Q: What is the target here, and what is the starting binder?

A: The target is a phage tail terminator-like protein from Pseudomonas, and the binder is a 94-residue minibinder. Everything said here about structure or binding comes from computational prediction, not from measurement.

Target sequence: MSELKVNAALVSAYLATGIIPQARTAFEGVTFEPKAGQTWARLTNLISYREKVGMASGDSSEVGGILQIDLRYPKGVGTGPMLADADTLMRLFDPPKALIYEGQKVKIRRVQRRAISVEDIWQTVSVDVYYWANIVQP

Starting binder sequence: NNYLFYAALYAEALALRIKNALEEGDLAKAREVMRDYAEDFPKDRKEAEKLRKKAEKEGDEDAIEIYRKFKRAANELERAVEEAKKQGVYPDLN

Predicted structure:
Amino acid sequence: MSELKVNAALVSAYLATGIIPQARTAFEGVTFEPKAGQTWARLTNLISYREKVGMASGDSSEVGGILQIDLRYPKGVGTGPMLADADTLMRLFDPPKALIYEGQKVKIRRVQRRAISVEDIWQTVSVDVYYWANIVQP
Amino acid sequence: NNYLFYAALYAEALALRIKNALEEGDLAKAREVMRDYAEDFPKDRKEAEKLRKKAEKEGDEDAIEIYRKFKRAANELERAVEEAKKQGVYPDLN
């Protein structure tokens, strides 16, 4: 449950930018089919570690990971709009940054934009959001 | 993990974006978010009711709890939408 709130904090922040709506975002575990000619995104939450910060039940654990945000645009339309959207994400997650969702705090360590790539009919820019949080274990 | 959980987060985000735009007096932004609401949310509500019925029939308590989260978010969104309408902000439907 606490890991669900960590994910919710990250996704809520992304959705609040309004750069790409939920209907054009591929979330983990949700069926999604992109339409040619429409921008879309894929969000992947990669948990890198989880370490106990105490010895008793009910103590916190530290979890850390990367939210990968892949922005996909039809190729051949220029890079201005996609870089503007990537910049919005870069500013949103720029450290020091703390996100809060239903009492769960998530801290951003850094944010990084990868180089633009072209794959099939899409041009892609990716933003990697490095985060950590303390979660309470049962 | 499932569509309804993310639909709840989206409803919360729409509500927040409307409230912020109204508080800032940015009526152009508020209209933009109202358009997003009008285009996306009716479909999410319909899917949410379909999933609620399935969850109740199957006794899926986890899905019922996610639906309750969506319902709370939807109610908050509708309140923000009504506040925008009181201020004369409506979605521009072409």
């Amino acid at each position: 449950m606490s890991e669900l709130k960590v994910n919710a904090a990250l996704v809520s922040a992304y959705l609040a930018t309004g750069i790409i709506p939920q209907a054009r975002t591929a979330f983990e575990g949700v069926t999604f089919e992109p339409k040619a000619g429409q921008t879309w995104a894929r969000l992947t939450n990669l948990i890198s570690y989880r370490e106990k910060v105490g010895m008793a039940s009910g103590d916190s654990s530290e979890v850390g990971g990367i939210l990968q945000i892949d922005l996909r645009y039809p190729k051949g339309v220029g890079t201005g709009p996609m870089l503007a959207d990537a910049d919005t994400l870069m500013r949103l997650f720029d450290p020091p940054k703390a996100l809060i969702y239903e009492g769960q705090k998530v801290k951003i360590r850094r944010v990084q934009r990868r180089a633009i790539s072209v794959e099939d009919i899409w041009q892609t820019v990716s933003v990697d959001v490095y985060y950590w949080a303390n979660i309470v274990q049962p | 993990n499932n569509y309804l959980f993310y639909a709840a987060l989206y409803a919360e985000a729409l509500a927040l974006r409307i409230k912020n735009a109204l508080e800032e007096g940015d009526l152009a932004k508020a209209r933009e978010v109202m358009r997003d609401y009008a285009e996306d949310f009716p479909k999410d509500r319909k899917e949410a009711e379909k999933l609620r019925k399935k969850a109740e029939k199957e006794g899926d308590e986890d899905a019922i709890e996610i639906y309750r989260k969506f319902k709370r978010a939807a109610n908050e969104l509708e309140r923000a939408v009504e506040e925008a309408k009181k201020q004369g902000v409506y979605p521009d439907l072409n």

Q: Where does the binder sit on the target?

A: In the model it covers the target's first helix, from L4 to A16, the loop from G18 to A23, the F27 to V30 stretch, and the edge formed by Y101 and E102. Binder helix 1 does most of the work. Its Y3, F5, Y6, L9, Y10 and A13 lie on mostly greasy target residues, and Y6 also hydrogen-bonds to target N7. Binder E12 and K69 both hydrogen-bond to target Y101, and K69 forms a salt bridge with target E102. Binder R17 packs against target A16.

Q: Start with A13V. A13 is a small residue on binder helix 1, resting on target L15. Can you tell me, please, whether binding to the target gets worse or better with this mutant?

A: Worse, most likely, so the starting design remains the current lead. V13 is modelled touching target S12, L15 and A16, more than A13 did, but binder Y10 loses its contact with P21 and K69 its packing on Y101. The larger side chain probably crowds a tight spot and costs contacts nearby.

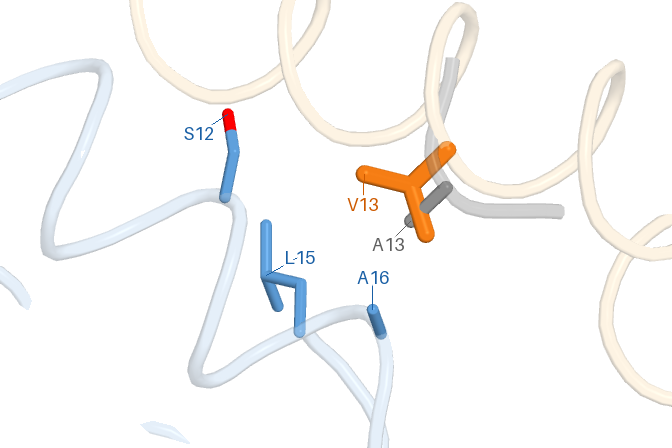
Close-up of A13V, with the old side chain in gray, the new one in orange and target residues S12, L15 and A16 in blue. Throughout, dashed lines are the polar contacts of just the one model drawn; some don't hold up in repeat predictions, and the text doesn't count them.

Q: Now Y3T+E12D+A13V, all on binder helix 1. Y3 packs on target V30, E12 hydrogen-bonds to target Y101 while sitting near the like-charged E102, and A13 touches L15. True or false: this mutant binds the target less tightly than the current lead does.

A: True, it is predicted to bind much less tightly, and the lead is unchanged. The model gives no trustworthy placement, so there are no new contacts to read. T3 and D12 are both smaller than what they replace, which may weaken the grip, but the three mutations can't be separated.

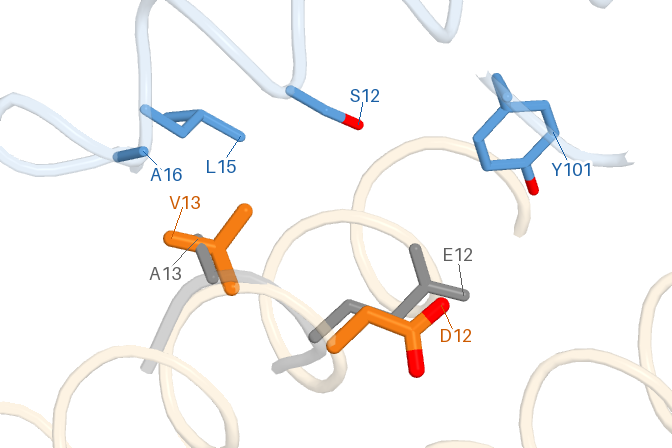
Close-up of A13V and E12D, with target residues S12, L15, A16 and Y101.

Q: Take D44N. D44 is on binder helix 2, close to target Q22 but making little of it. Could you be kind and say whether after this mutation the binder attaches to the target better than before?

A: Yes, it is predicted to attach better, and D44N becomes the current lead. N44 now hydrogen-bonds to target Q22. The likely reason is that a neutral amide pairs well with the glutamine's own amide, without the charge that D44 carried.

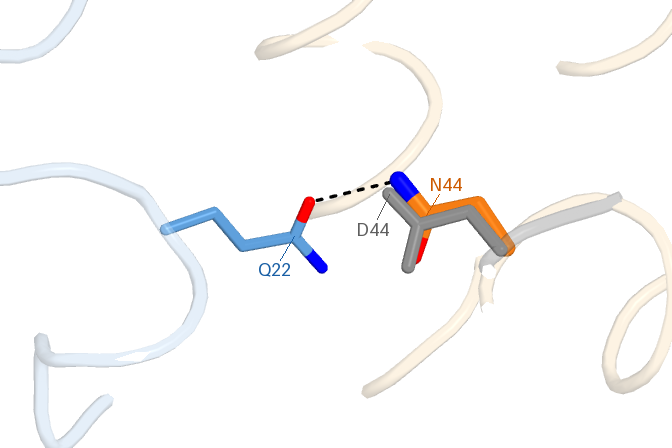
Close-up of D44N, with target residue Q22.

Q: A7S is next, on helix 1 of the binder. A7 only grazes target Q22. If we make this mutation, do we lose affinity?

A: No, affinity is kept, as far as the prediction can tell, and the lead stays as it was. S7 gains a hydrogen bond to target Q22, but binder Y3 loses its packing on V30. The gain and the loss may roughly cancel.

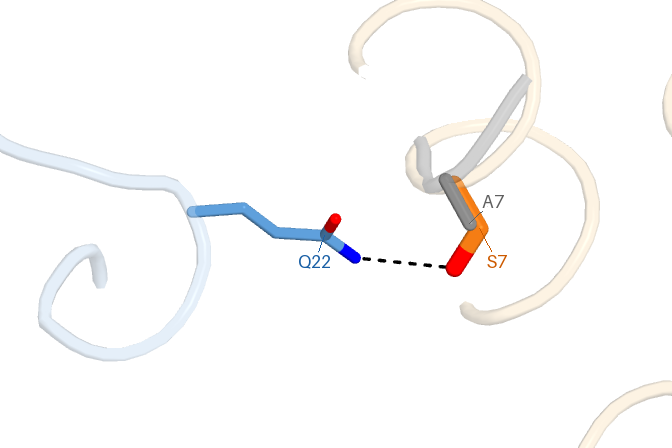
Close-up of A7S, with target residue Q22.

Q: Then Y10L+R17E+D40N. Y10 packs on target L15, P21 and Q22, R17 lies against A16, and D40, on binder helix 2, just brushes P21 and A23. Would this mutant outcompete the current lead for the target?

A: No, plausibly it would lose, and by a wide margin, so the lead is kept. No reliable pose comes out of the model. Y10L gives up an aromatic ring and R17E reverses a charge. Either could hurt, and the prediction doesn't say which does.

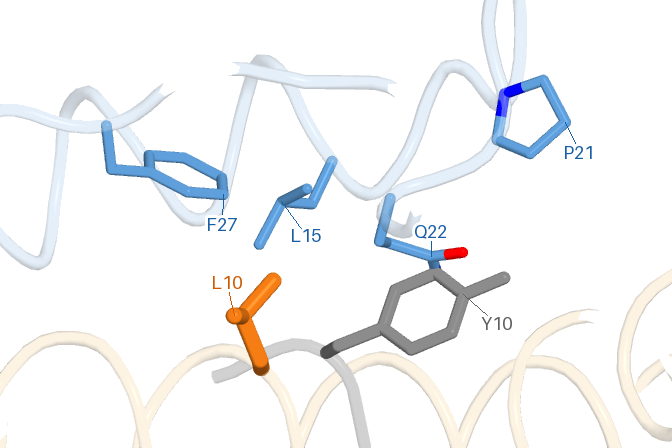
Close-up of Y10L, with target residues L15, P21, Q22 and F27.

Q: Back to position 13, this time with A13R alone. In the current lead, A13 rests on target L15. What does this mutation do to the binder's affinity for the target?

A: It lowers it, and the predicted drop is large. The lead is unchanged. R13 is modelled against target S12, L15 and A16, so it has more neighbours than alanine had, yet it fares far worse. A long, charged side chain probably fits poorly where the binder lies so close to the target helix.

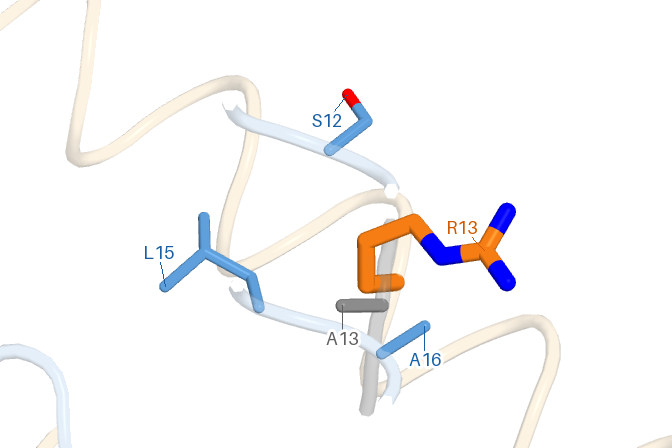
Close-up of A13R, with target residues S12, L15 and A16.

Q: L9R puts a charge at another helix 1 position. L9 packs on target A8, V11 and Y101. Can you tell me, please, whether binding to the target gets worse or better?

A: Most likely neither, so the lead stands. R9 still packs on target A8, V11 and Y101, and adds a hydrogen bond to Y101. In exchange, binder Y3 loses V30, Y6 loses its hydrogen bond to N7, and E12 is no longer close to E102. Arginine is probably long enough to keep the contacts leucine made, which offsets the losses.

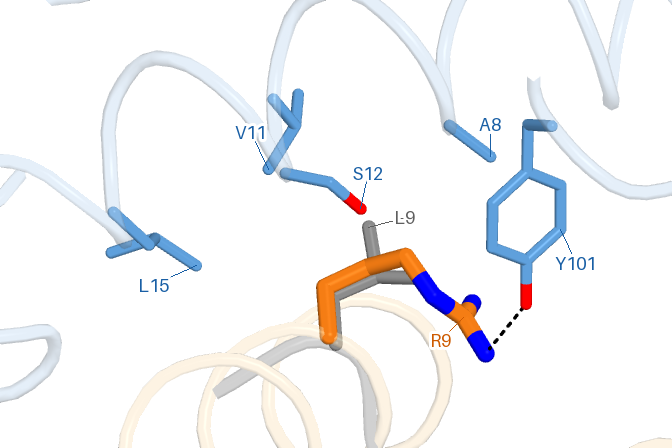
Close-up of L9R, with target residues A8, V11, S12, L15 and Y101.

Q: Consider Y6I+A13L+R17E. Y6 hydrogen-bonds to target N7 and packs on V11, F27 and V30, A13 touches L15, and R17 sits on A16. True or false: this mutant binds the target less tightly than the current lead does.

A: True, it is predicted to bind far less tightly, and the lead holds. Again the model finds no dependable placement. Isoleucine has no hydroxyl with which to keep the bond to N7, a plausible part of the loss, but the other two mutations may matter as much.

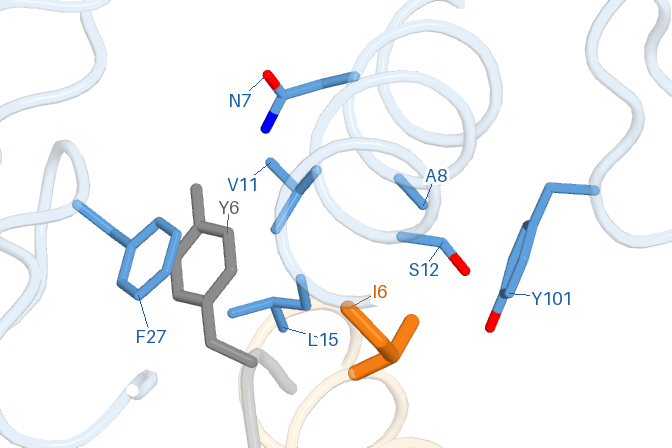
Close-up of Y6I, with target residues N7, A8, V11, S12, L15, F27 and Y101.

Q: Next is N2P+D36E+N94Q. N2, near the start of binder helix 1, packs on target G29. D36 on helix 2 and N94 in the C-terminal loop have no steady contact with the target. Could you be kind and say whether after these mutations the binder attaches to the target better than before?

A: Yes, it is predicted to attach better, and this mutant, which also carries N44, becomes the current lead. P2 packs on target V30 as well as G29, E36 just reaches P21, and Q94 still touches nothing steadily. The extra nonpolar contact from proline is a reasonable explanation, though the three mutations were not tried apart.

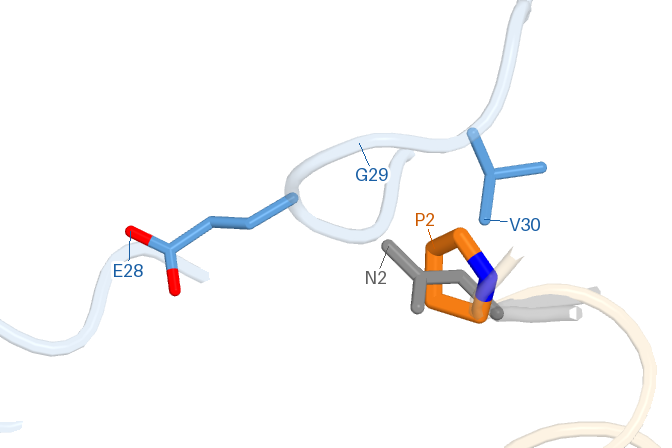
Close-up of N2P, with target residues E28, G29 and V30.

Q: From that lead, P2D+R17K+N44D. P2 packs on target G29 and V30, R17 now on A16 and G18, and N44 hydrogen-bonds to Q22. If we make these mutations, do we lose affinity?

A: Yes, affinity falls a long way in the prediction, and the lead is kept. D2 only grazes target V30, K17 has loose contact with L15, A16 and G18, and D44 no longer bonds to Q22. All three positions hold on less firmly, and two of them gain a negative charge, so the loss probably has several sources.

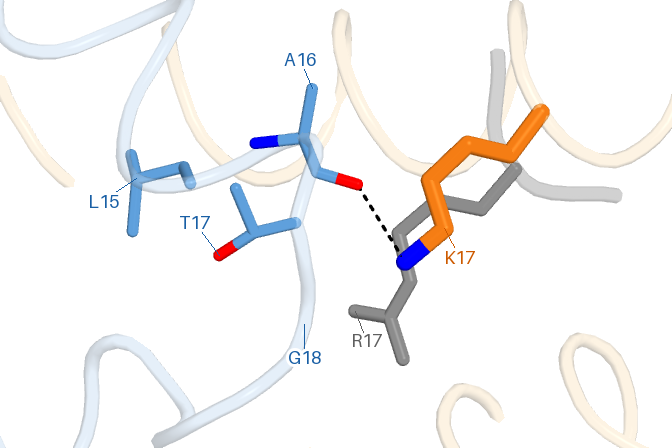
Close-up of R17K, with target residues L15, A16, T17 and G18.

Q: L9A is a single mutation at a position already seen. L9 packs on target A8, V11 and Y101. Would this mutant outcompete the current lead for the target?

A: No, plausibly it would lose, and heavily. The lead is unchanged, and the model can't place this binder with any certainty. Alanine is probably too short to fill the space between target A8, V11 and Y101. That fits with arginine, which is long enough, holding its own here.

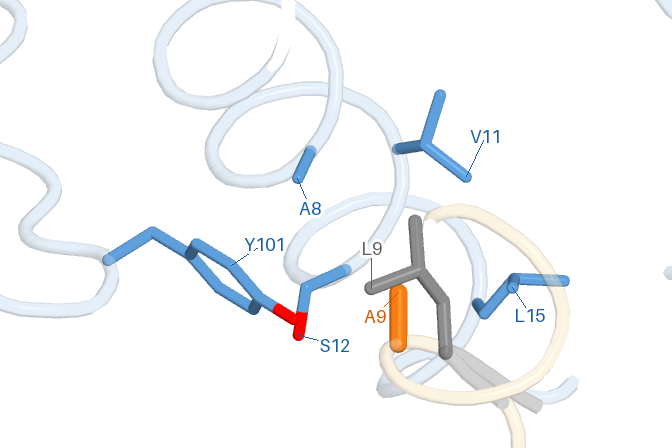
Close-up of L9A, with target residues A8, V11, S12, L15 and Y101.

Q: What about Y3N+Y10D+R17F? Y3 packs on target V30, Y10 on L15, P21 and Q22, and R17 on A16 and G18. What does this combination do to the binder's affinity for the target?

A: It lowers it greatly, by prediction, and the lead stays. The binder is also modelled in a different pose. N3 has no steady contact, D10 forms a salt bridge with target R109, and F17 packs on I66, Q68 and D128. Losing two aromatic rings probably loosens the original fit, though no single mutation can be blamed.

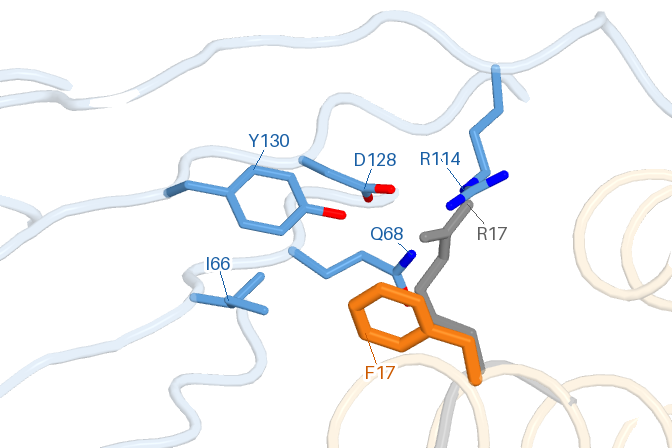
Close-up of R17F, with the old binder laid onto the new pose and target residues I66, Q68, R114, D128 and Y130.

Q: Try E12M+A13P+L16E. E12 hydrogen-bonds to target Y101, A13 rests on L15, and L16 only skims A16. Can you tell me, please, whether binding to the target gets worse or better?

A: Worse, most likely, and by a lot, so the lead remains. No pose can be relied on. Proline tends to disrupt the middle of a helix, and helix 1 carries most of this interface, so A13P is a fair suspect. The other two mutations can't be cleared.

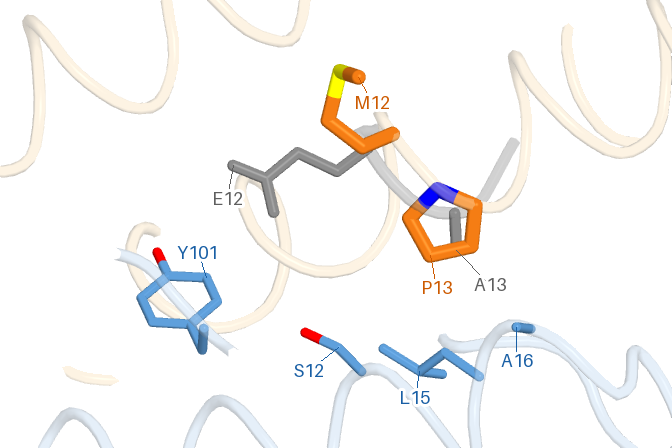
Close-up of A13P and E12M, with target residues S12, L15, A16 and Y101.

Q: And F5L+E12D+R17W? F5 packs on target L4 and A8, E12 hydrogen-bonds to Y101, and R17 lies on A16 and G18. True or false: this mutant binds the target less tightly than the current lead does.

A: True, much less tightly according to the prediction, and the lead is unchanged. L5 keeps target L4 but loses A8, D12 has no steady contact, and W17 still packs on A16 and G18. Binder L9 gains S12, while P2 loses both G29 and V30 and Y6 loses V30. The shorter D12 probably can't reach Y101, but its share of the loss is unknown.

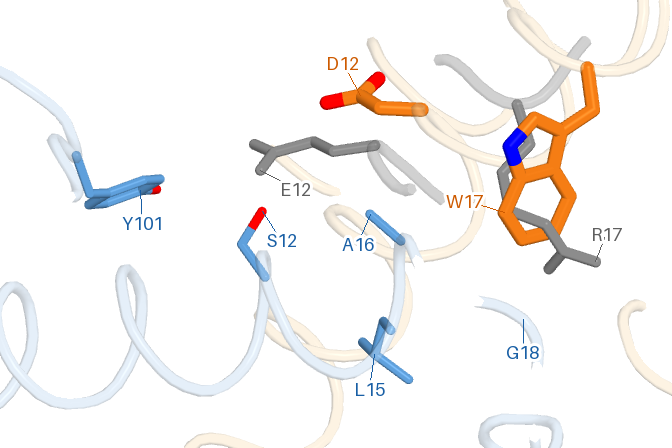
Close-up of R17W and E12D, with target residues S12, L15, A16, G18 and Y101.

Q: Now a milder-looking set, Y3F+R17H+K69R. Y3 packs on target V30, R17 on A16 and G18, and K69, on binder helix 3, hydrogen-bonds to Y101 and pairs with E102. Could you be kind and say whether the binder attaches to the target better than before?

A: No, it is predicted to attach far less well, and the lead holds. The model offers no settled pose. The contacts don't explain so large a drop, since Y3F keeps the ring and K69R keeps the positive charge.

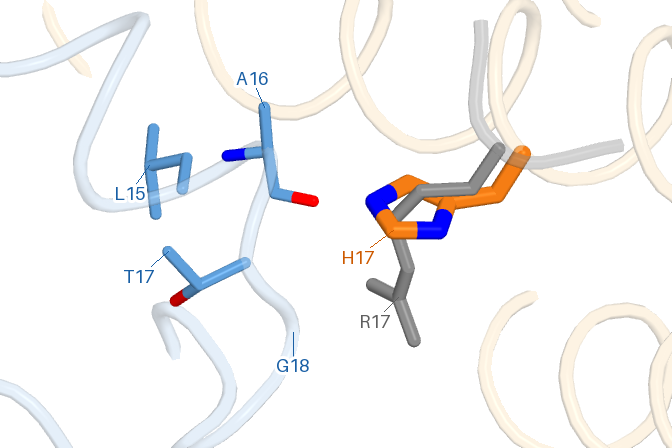
Close-up of R17H, with target residues L15, A16, T17 and G18.

Q: K57R is on binder helix 2, where K57 has no steady contact with the target. If we make this mutation, do we lose affinity?

A: No, affinity is kept in the prediction, and the lead stays as it is. R57 doesn't touch the target steadily either. One positive side chain replaces another away from the interface, so little change is to be expected.

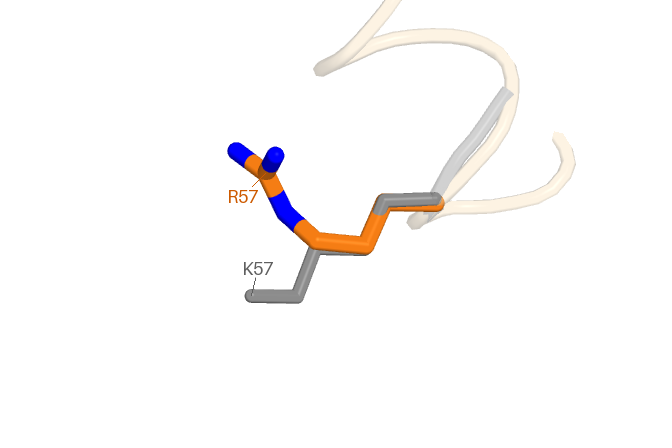
Close-up of K57R, with no target residue close enough to be drawn.

Q: Then Y6L+A13L+K69M. Y6 hydrogen-bonds to target N7 and packs on V11, F27 and V30, A13 touches L15, and K69 bonds to Y101 and pairs with E102. Would this mutant outcompete the current lead for the target?

A: No, plausibly it would lose by a wide margin, so the lead is kept. There is no pose to trust. Leucine can't make the hydrogen bond to N7, and methionine can't form a salt bridge with E102. Both losses may count, along with the bulkier residue at 13.

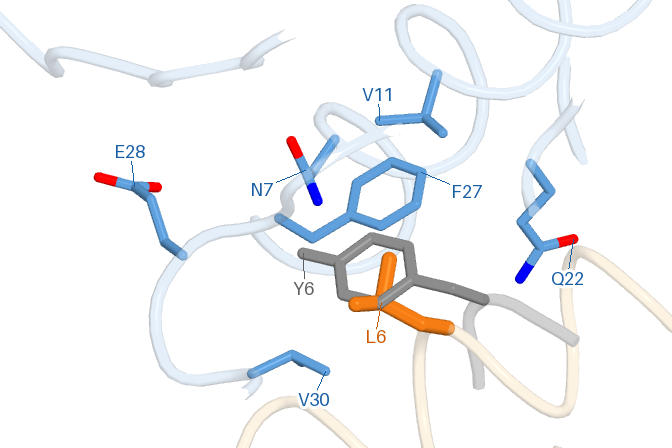
Close-up of Y6L, with target residues N7, V11, Q22, F27, E28 and V30.

Q: Consider A8R, on helix 1 of the binder, where A8 has no steady contact with the target. What does this mutation do to the binder's affinity for the target?

A: Nothing meaningful; affinity holds steady in the prediction, and the lead is not replaced. R8 hydrogen-bonds to target Y101 and forms a salt bridge with E102, but K69 loses those same two interactions, and Y3 loses V30. One positive residue probably just takes over from another.

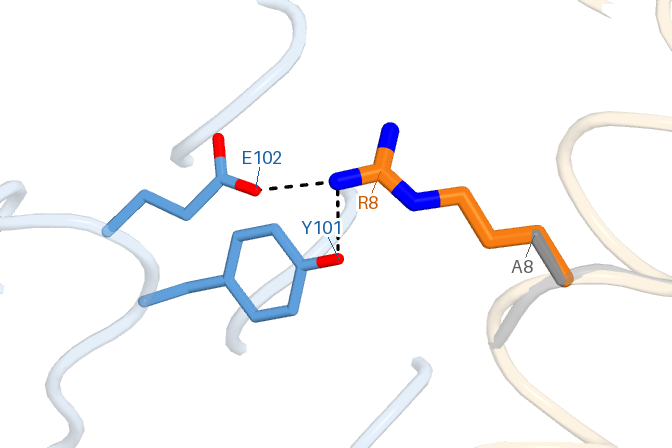
Close-up of A8R, with target residues Y101 and E102.

Q: Which design is the overall best, then?

A: The lead set by N2P+D36E+N94Q on top of D44N. It is predicted to bind far better than the starting design.

Final binder sequence: NPYLFYAALYAEALALRIKNALEEGDLAKAREVMREYAEDFPKNRKEAEKLRKKAEKEGDEDAIEIYRKFKRAANELERAVEEAKKQGVYPDLQ

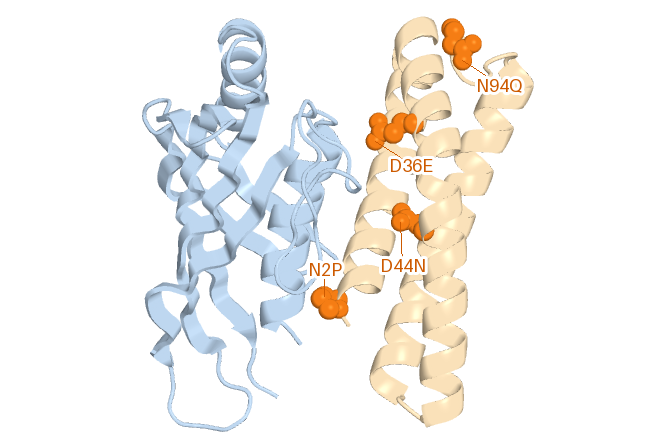
The whole final complex, with the target in pale blue, the binder in pale orange and the side chains that differ from the start as orange spheres.

Q: So what does this target want from a binder?

A: The predictions favor a helix laid along the target's first helix, with a side chain suited to each spot. At binder position 9, length matters: leucine and arginine come out level, while alanine does far worse. Position 13 should stay small, since valine costs something and arginine a great deal.

Position 44 favors a neutral amide facing target Q22. At position 2, proline against G29 and V30 looks useful, though it arrived with two other mutations.

Q: And the aromatic and charged positions?

A: The advice there is more tentative, because those residues were only changed in groups. Keeping Y6 and Y10 as tyrosines, F5 as phenylalanine, E12 as glutamate and R17 as arginine is the safer course, as every group that altered them did far worse. The same holds for Y3, yet its contact with V30 disappears in three mutants that hold level, so that contact alone seems dispensable.

Near target E102, a positive charge suits the site, and it can come from K69 or from an arginine at position 8, with no predicted gain from the swap. What to avoid is bulk at 13, a stub at 9, and changing several helix 1 contact residues at once.